Nanobody against archaeal eL18: learning an interface one mutation at a time

The target is the archaeal large ribosomal subunit protein eL18, and the binder is a nanobody, a single antibody domain that reaches its target mainly through three loops, CDR1, CDR2 and CDR3. Both chains are numbered sequentially from their first residue.

Target sequence: MVKRTGPTNVHLRKLIRFLERASNENEARIWRYVAELLSKPTRQKIEVNLGKIDRYTKEGDIIVVPGKVLGVGKLTKRVTIAAWKFSENASLKARRSGANVITIEELVKSNPTGSNIKIII

Starting nanobody sequence: QVQLQESGGGLVAAGGSLRLSCAASGNISRIYYMGWYRQAPGKERELVASINSKGTADYADSVKGRFTISRDNAKNTVYLAMASLKPEDTAVYYCAANSRDYLIINERGRIEWDYWGQGTQVTVSS

In silico complex, binder last:
Amino acid sequence: MVKRTGPTNVHLRKLIRFLERASNENEARIWRYVAELLSKPTRQKIEVNLGKIDRYTKEGDIIVVPGKVLGVGKLTKRVTIAAWKFSENASLKARRSGANVITIEELVKSNPTGSNIKIII
Amino acid sequence: QVQLQESGGGLVAAGGSLRLSCAASGNISRIYYMGWYRQAPGKERELVASINSKGTADYADSVKGRFTISRDNAKNTVYLAMASLKPEDTAVYYCAANSRDYLIINERGRIEWDYWGQGTQVTVSS
């Protein structure tokens, strides 16, 4: 059973370390900031609905949610969304709208300096 | 520390034009995003336009086609050309800037900005 305090999930800890290294290697403070947000205690973890993503983006935007994307609302723009997790409904809806749904690690590898990214909290 | 100074505000008749300027000064490394906000009496401050370091602009619906944001990266200066002004454009206009090359949309759905100007009054008379 996963403990409530800190990031005890092995995959999350690995992602956090990956981001910290990527920040140092690329002189990209964005990745350290994302790692800090992912390290928050469970009661402070970020959850963002597709409706909020839609409201604050335009076609072609690149988005990072340093937490979980939930499926409430409608996504009408073809954006790239990277997140720690997606609910099944969020993932399905986003792909149906033509959005590019990827992991945070995949985003870092394709855009190591993190330029022109919107972080949605 | 960075300081933002707006200029170019004033009184103008409806249908007229104004051009606002906002210069960044102080201990600057790089300014990536710049924007204009306005606050009418009794209203909350609202985003008017924003522009990234590559010149890509975004506008509020209420000003599309009438206002143009542009920037001079060498001078760390952003401009707002306002045409076809209406009385409802009357507001204090504020400049904002980020030294990050990414944007943060906070829990309330608002862009977080590192620096703000003092504001310049624009008054459009009928």

Both the structures and the binding effects described here are computed, not measured, so read every effect as a prediction.

In the starting model, CDR3 does most of the work. Binder L103 and I105 pair through their backbones with the target strand I117 to I121, and their side chains lie against K118 and against Y56 and I120, respectively. Between them, binder I104 rests on the target's Y33. Binder Y102 covers target I30 and I119. At one end of this stretch, binder D101 hydrogen-bonds to target S115 and pairs by backbone with N116. At the other, the backbones of binder N106 and E107 hydrogen-bond to target K52, and E107 also touches I121. CDR1 adds binder Y33, which hydrogen-bonds to target N116. The site is therefore mixed: a greasy strand, a polar loop from T113 to N116, and several positive charges at R29, K52, K58 and K118.

Each trial below is compared with the template, meaning the best design so far. A favorable trial becomes the new template; otherwise the template stays as it was.

Trial 1 makes the mutation D101N in CDR3. It is computed to be strongly unfavorable, and the template is unchanged. D101 starts with a hydrogen bond to target S115 and a backbone pairing with N116. With N101 the model finds no placement it can trust, so there are no new contacts to compare. Asparagine is close to aspartate in size but carries no charge; the contacts alone do not explain so large a loss.

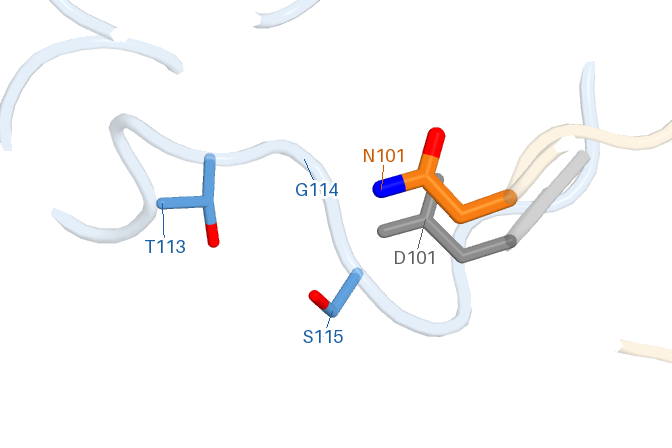
D101N, with the variant laid onto the earlier design's pose, near target T113, G114 and S115; the old side chain is gray, the new one orange and the target's residues blue. Dashes in these pictures mark polar contacts in a single prediction; the text counts only contacts that most of the models share.

Trial 2 makes the mutation Y33R in CDR1. This too is computed to be unfavorable, and the template stays. Binder Y33 hydrogen-bonds to target N116, while R33 holds no steady contact with the target. Binder Y102 now touches the target's Y33, but that does not make up the difference. A likely reason is the lost hydrogen bond, since the long, charged arginine finds no partner here.

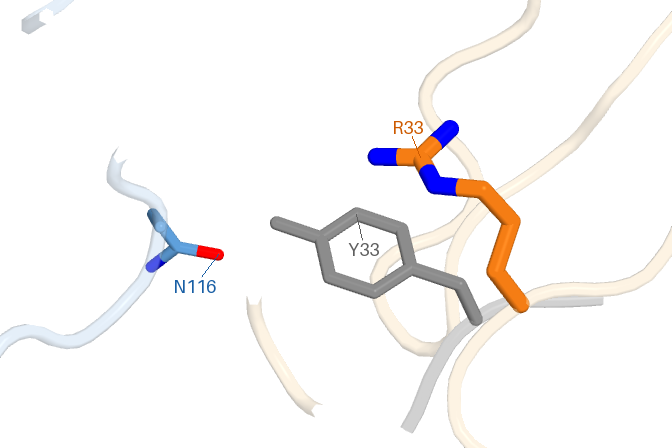
Y33R in the binder, beside target N116.

Trial 3 makes the mutation T56S in CDR2. The change is computed to be favorable, and S56 enters the template. T56 only grazes target K58, whereas S56 hydrogen-bonds to it, and the backbone of neighboring A57 hydrogen-bonds to K58 as well. Both side chains carry a hydroxyl, so serine's smaller size probably lets the loop sit closer to the lysine.

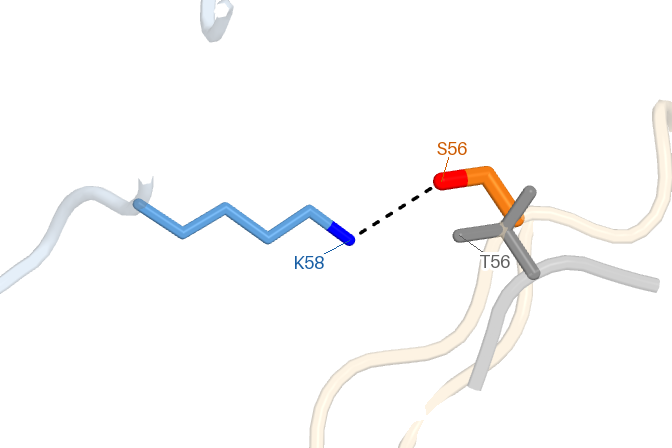
T56S, beside target K58.

Trial 4 makes the mutation S99R at the start of CDR3. By a wide margin, it is computed to be unfavorable, and the template does not change. The backbone of S99 hydrogen-bonds to target R29; with R99 in place, the model offers no reliable pose. Bringing a second positive charge up to R29 plausibly causes repulsion.

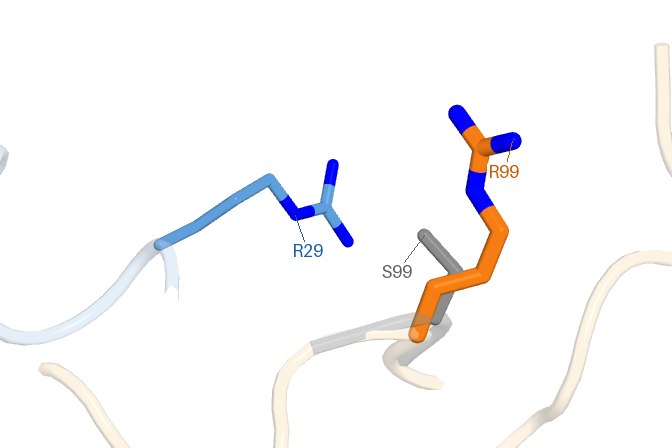
S99R, with the variant laid onto the earlier design's pose, near target R29.

Trial 5 makes the mutation I105V in CDR3. It is computed to be unfavorable, so I105 remains. V105 keeps every listed contact of I105: the side chain still meets target Y56 and I120, and the backbone still pairs with I119 and I121. Binder I104 even gains a contact with I119. The contact list does not account for the loss, though valine is smaller and may fill the greasy pocket less completely.

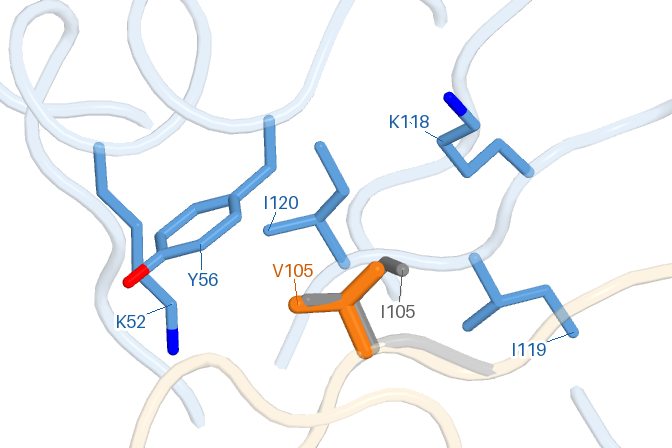
I105V, among target K52, Y56, K118, I119 and I120.

Trial 6 combines two mutations, Y33L in CDR1 and G109A in CDR3. Together they are computed to be strongly unfavorable, and neither is kept. Binder Y33 brings its hydrogen bond to target N116, and G109 lies at the edge of K52 and Y56. The combined variant has no dependable pose. Leucine cannot make a side-chain hydrogen bond, which may contribute, but the trial cannot divide the blame between the two changes.

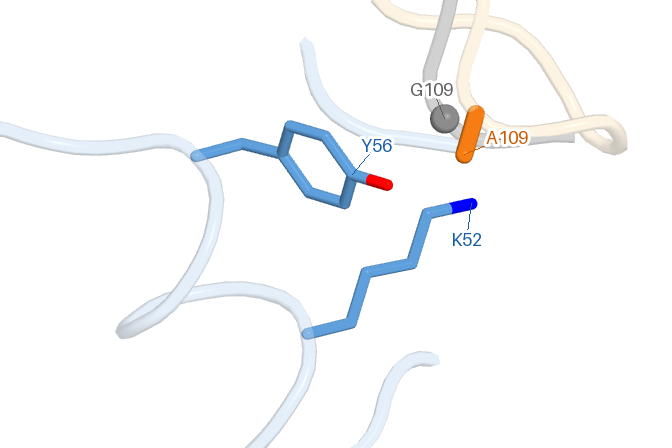
G109A, near target K52 and Y56.

Trial 7 makes the mutation S99E, at the same position as trial 4 but with the opposite charge. It is computed to be neither favorable nor unfavorable, and S99 stays in the template. The backbone hydrogen bond to target R29 survives, while A57 loses its backbone hydrogen bond to K58. A negative charge near R29 should at least avoid repulsion, which fits the contrast with arginine.

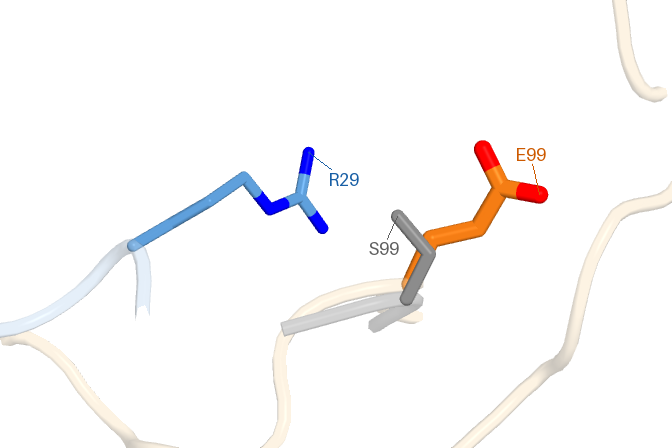
S99E, near target R29.

Trial 8 makes the mutation D101N again, now in a template that carries S56. This time it is computed to be favorable, and N101 joins the template. The backbone pairing with target N116 and the hydrogen bond to S115 both remain. The N101 side chain also hydrogen-bonds to the backbone of T113 and lies against S115, although A57 gives up its backbone hydrogen bond to K58. The uncharged amide appears well suited to this polar loop. Why the same change fails in trial 1 is not clear from the contacts, so some caution about this position is sensible.

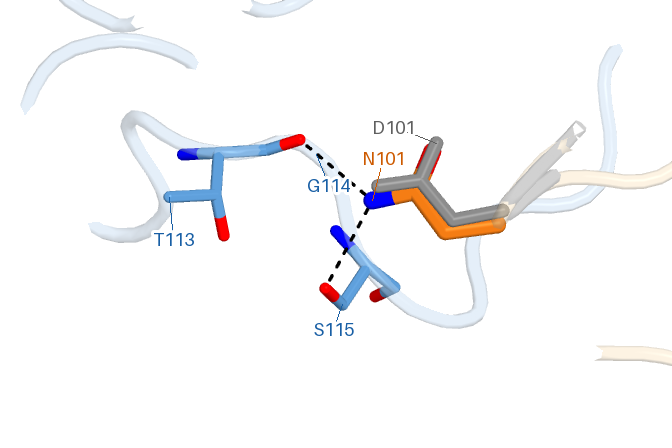
D101N in the later template, near target T113, G114 and S115.

Trial 9 makes the mutation S29F in CDR1. It is computed to be neutral, and the template keeps S29. Neither residue has a steady contact with the target, so a large aromatic ring has nothing to grip here.

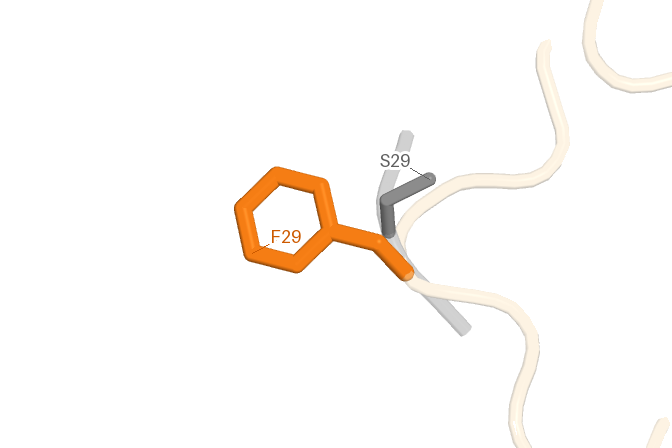
S29F, with no target residue close enough to be drawn.

Trial 10 combines Y102I and I105V, both in CDR3. The pair is computed to be strongly unfavorable, and the template is retained. Y102 covers target I30 and I119, while I105 meets Y56 and I120 and pairs with the strand; the double variant gives no trustworthy pose. V105 is already unfavorable alone in an earlier template. Replacing the broad tyrosine ring with a smaller side chain may add to the harm, but its share is not isolated.

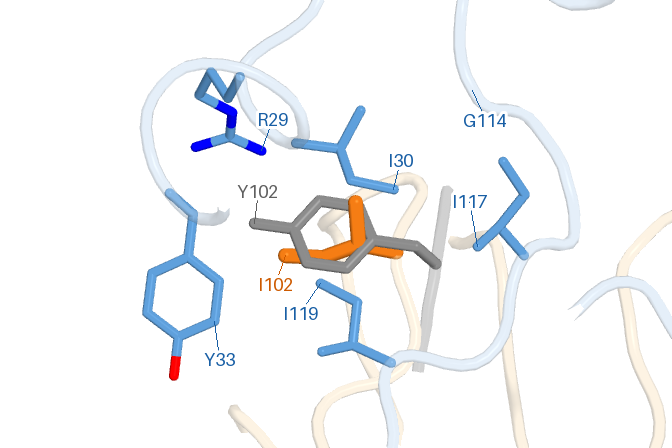
Y102I, with the variant laid onto the earlier design's pose, near target R29, I30, Y33, G114, I117 and I119.

Trial 11 makes the mutation L103P in CDR3. It is computed to be unfavorable, and heavily so; L103 stays. L103 pairs by backbone with target I117 and I119 and lies against K118. P103 keeps the contact with K118 and the pairing with I119 but loses the one with I117. N101 loses its side-chain hydrogen bonds to T113 and S115, and D58 its contact with K58. New contacts from Y102 to the target's Y33, and from I104 to I119 and I121, do not compensate. Proline's ring leaves it without a backbone N–H, a probable handicap in strand pairing.

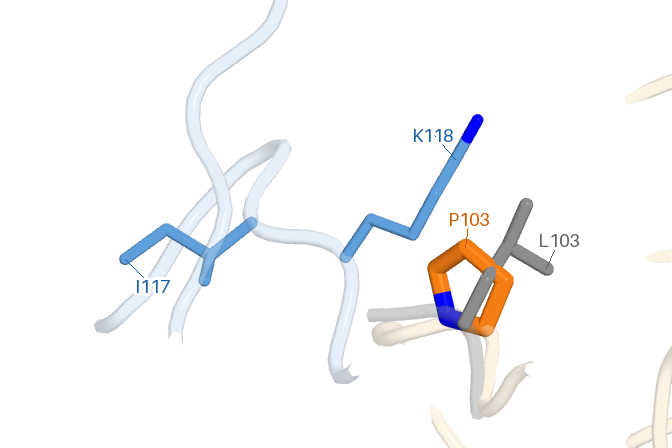
L103P, near target I117 and K118.

Trial 12 combines S56T in CDR2 with the same L103P. Again the result is computed to be strongly unfavorable, and the template holds. T56 has no steady contact with the target, where S56 at least grazes K58. P103 again loses its pairing with I117, and N101 again loses its side-chain hydrogen bonds to T113 and S115. Trial 11 shows that P103 alone is enough for a large predicted loss, so little can be said about T56 from this trial.

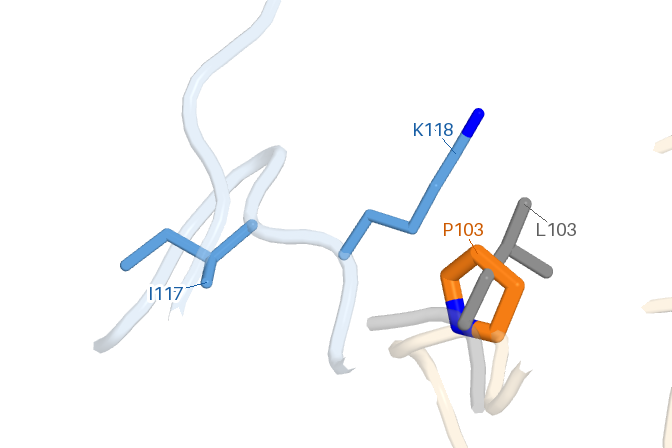
L103P, made together with S56T, near target I117 and K118.

Trial 13 makes the mutation N101G. The outcome is computed to be strongly unfavorable, and N101 remains. N101 has side-chain hydrogen bonds to S115 and to the backbone of T113, besides its backbone pairing with N116. With G101 no pose is reliable. Glycine has no side chain with which to make the first two bonds, a likely part of the loss.

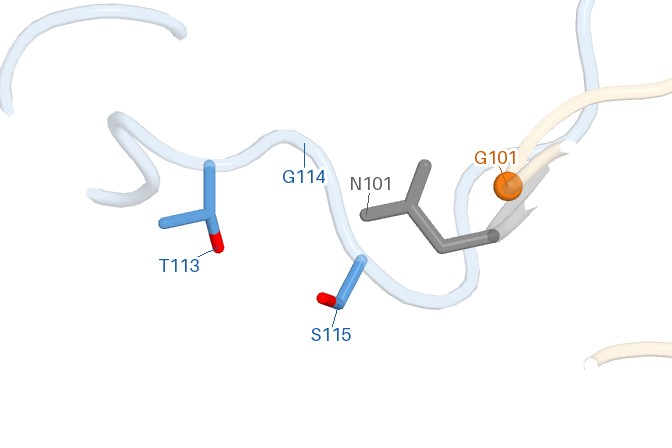
N101G, with the variant laid onto the earlier design's pose, near target T113, G114 and S115.

Trial 14 makes the mutation K54R in CDR2. It is computed to make no real difference, and K54 stays. Both side chains just reach target N116. They share a positive charge and a long, flexible shape, which fits the flat result.

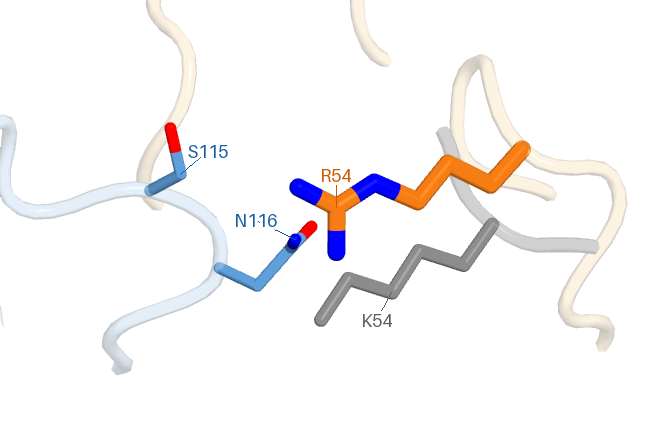
K54R, near target S115 and N116.

Trial 15 combines Y33Q in CDR1 and K54Y in CDR2. The two are computed to be unfavorable together, and the template stands. In the current template, binder Y33 only grazes target N116 and I117, and Q33 makes no steady contact. Y54 does settle against N116, but N101 loses its contact with S115. One contact is apparently exchanged for others, and the separate effects remain unknown.

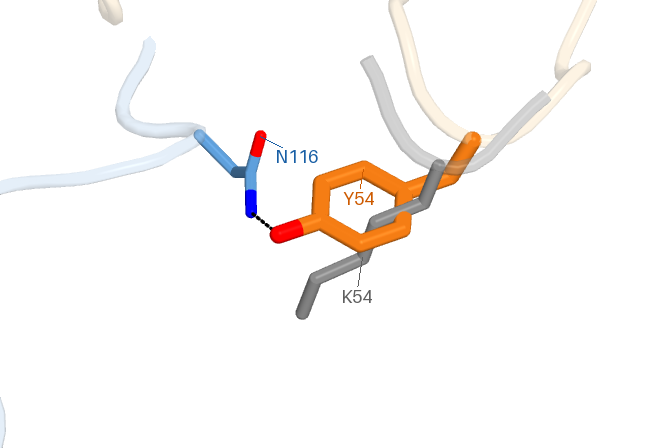
K54Y, beside target N116.

Trial 16 combines S56W and D58Q, both in CDR2. This pair is computed to be unfavorable, and neither change is carried forward. W56 has no steady contact with the target. D58 touches K58 and forms a salt bridge with K118; Q58 keeps only the first. Losing a negative charge among lysines is a plausible cost, though bulky W56 may share in it.

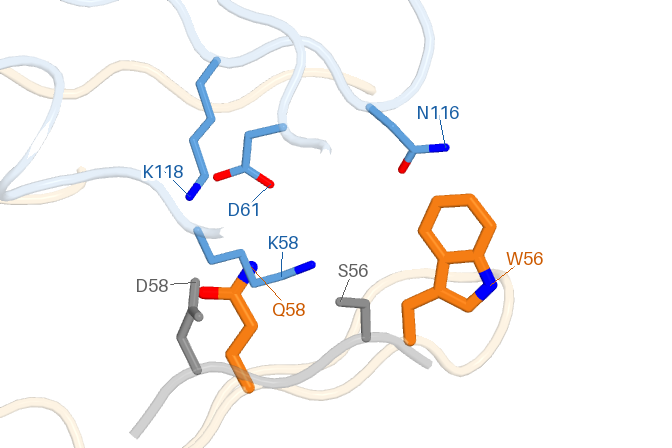
D58Q and S56W, near target K58, D61, N116 and K118.

Trial 17 combines K54G in CDR2 and N106D in CDR3. Together they are computed to be favorable, and both enter the template. K54 only grazes target N116, and G54 gives up even that. D106 keeps the backbone hydrogen bond to K52 that N106 makes. The added negative charge may suit this lysine-rich surface, but the contacts do not show which mutation matters.

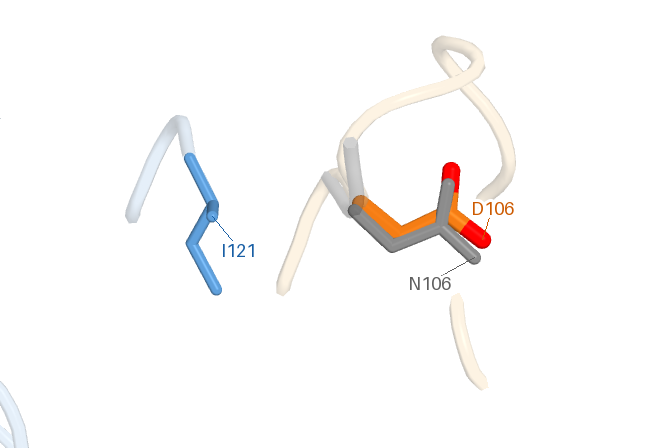
N106D, near target I121.

The template after this last trial is the best design overall, and it is computed to be far more favorable than the start. It carries T56S, D101N, K54G and N106D.

Final nanobody sequence: QVQLQESGGGLVAAGGSLRLSCAASGNISRIYYMGWYRQAPGKERELVASINSGGSADYADSVKGRFTISRDNAKNTVYLAMASLKPEDTAVYYCAANSRNYLIIDERGRIEWDYWGQGTQVTVSS

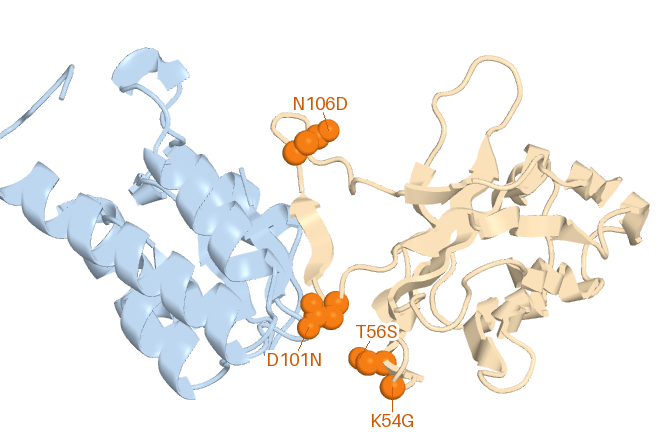
The whole final complex, with the target pale blue, the binder pale orange and the side chains that differ from the start shown as orange spheres.

What does this target want from a binder? The predictions favor a CDR3 that pairs with the target strand from I117 to I121. Position 103 should keep leucine and avoid proline. Position 105 favors isoleucine over the smaller valine. Y102 covers I30 and I119 in the final model, and a broad aromatic is the safer choice there, though its replacement was tested only alongside V105.

At position 101, the predictions favor asparagine, which reaches T113 and S115, over glycine; its advantage over aspartate depends on the template. At position 99, a positive charge facing R29 is best avoided, while serine and glutamate come out alike. D58 bridges K58 and K118 in the final model, so an acid is worth keeping there, with the doubt that Q58 came with W56. D106 is a reasonable choice near K52, but its benefit is not separated from that of G54.

Small S56 is favored over threonine in CDR2, even though its hydrogen bond to K58 does not persist in later templates. At position 54, lysine and arginine are equivalent. In CDR1, every replacement of binder Y33 accompanies a predicted loss, but only arginine was tried alone. In the final model, the hydrogen bonds to N116 from those two loops come from binder Y32 and N52, which makes both worth preserving.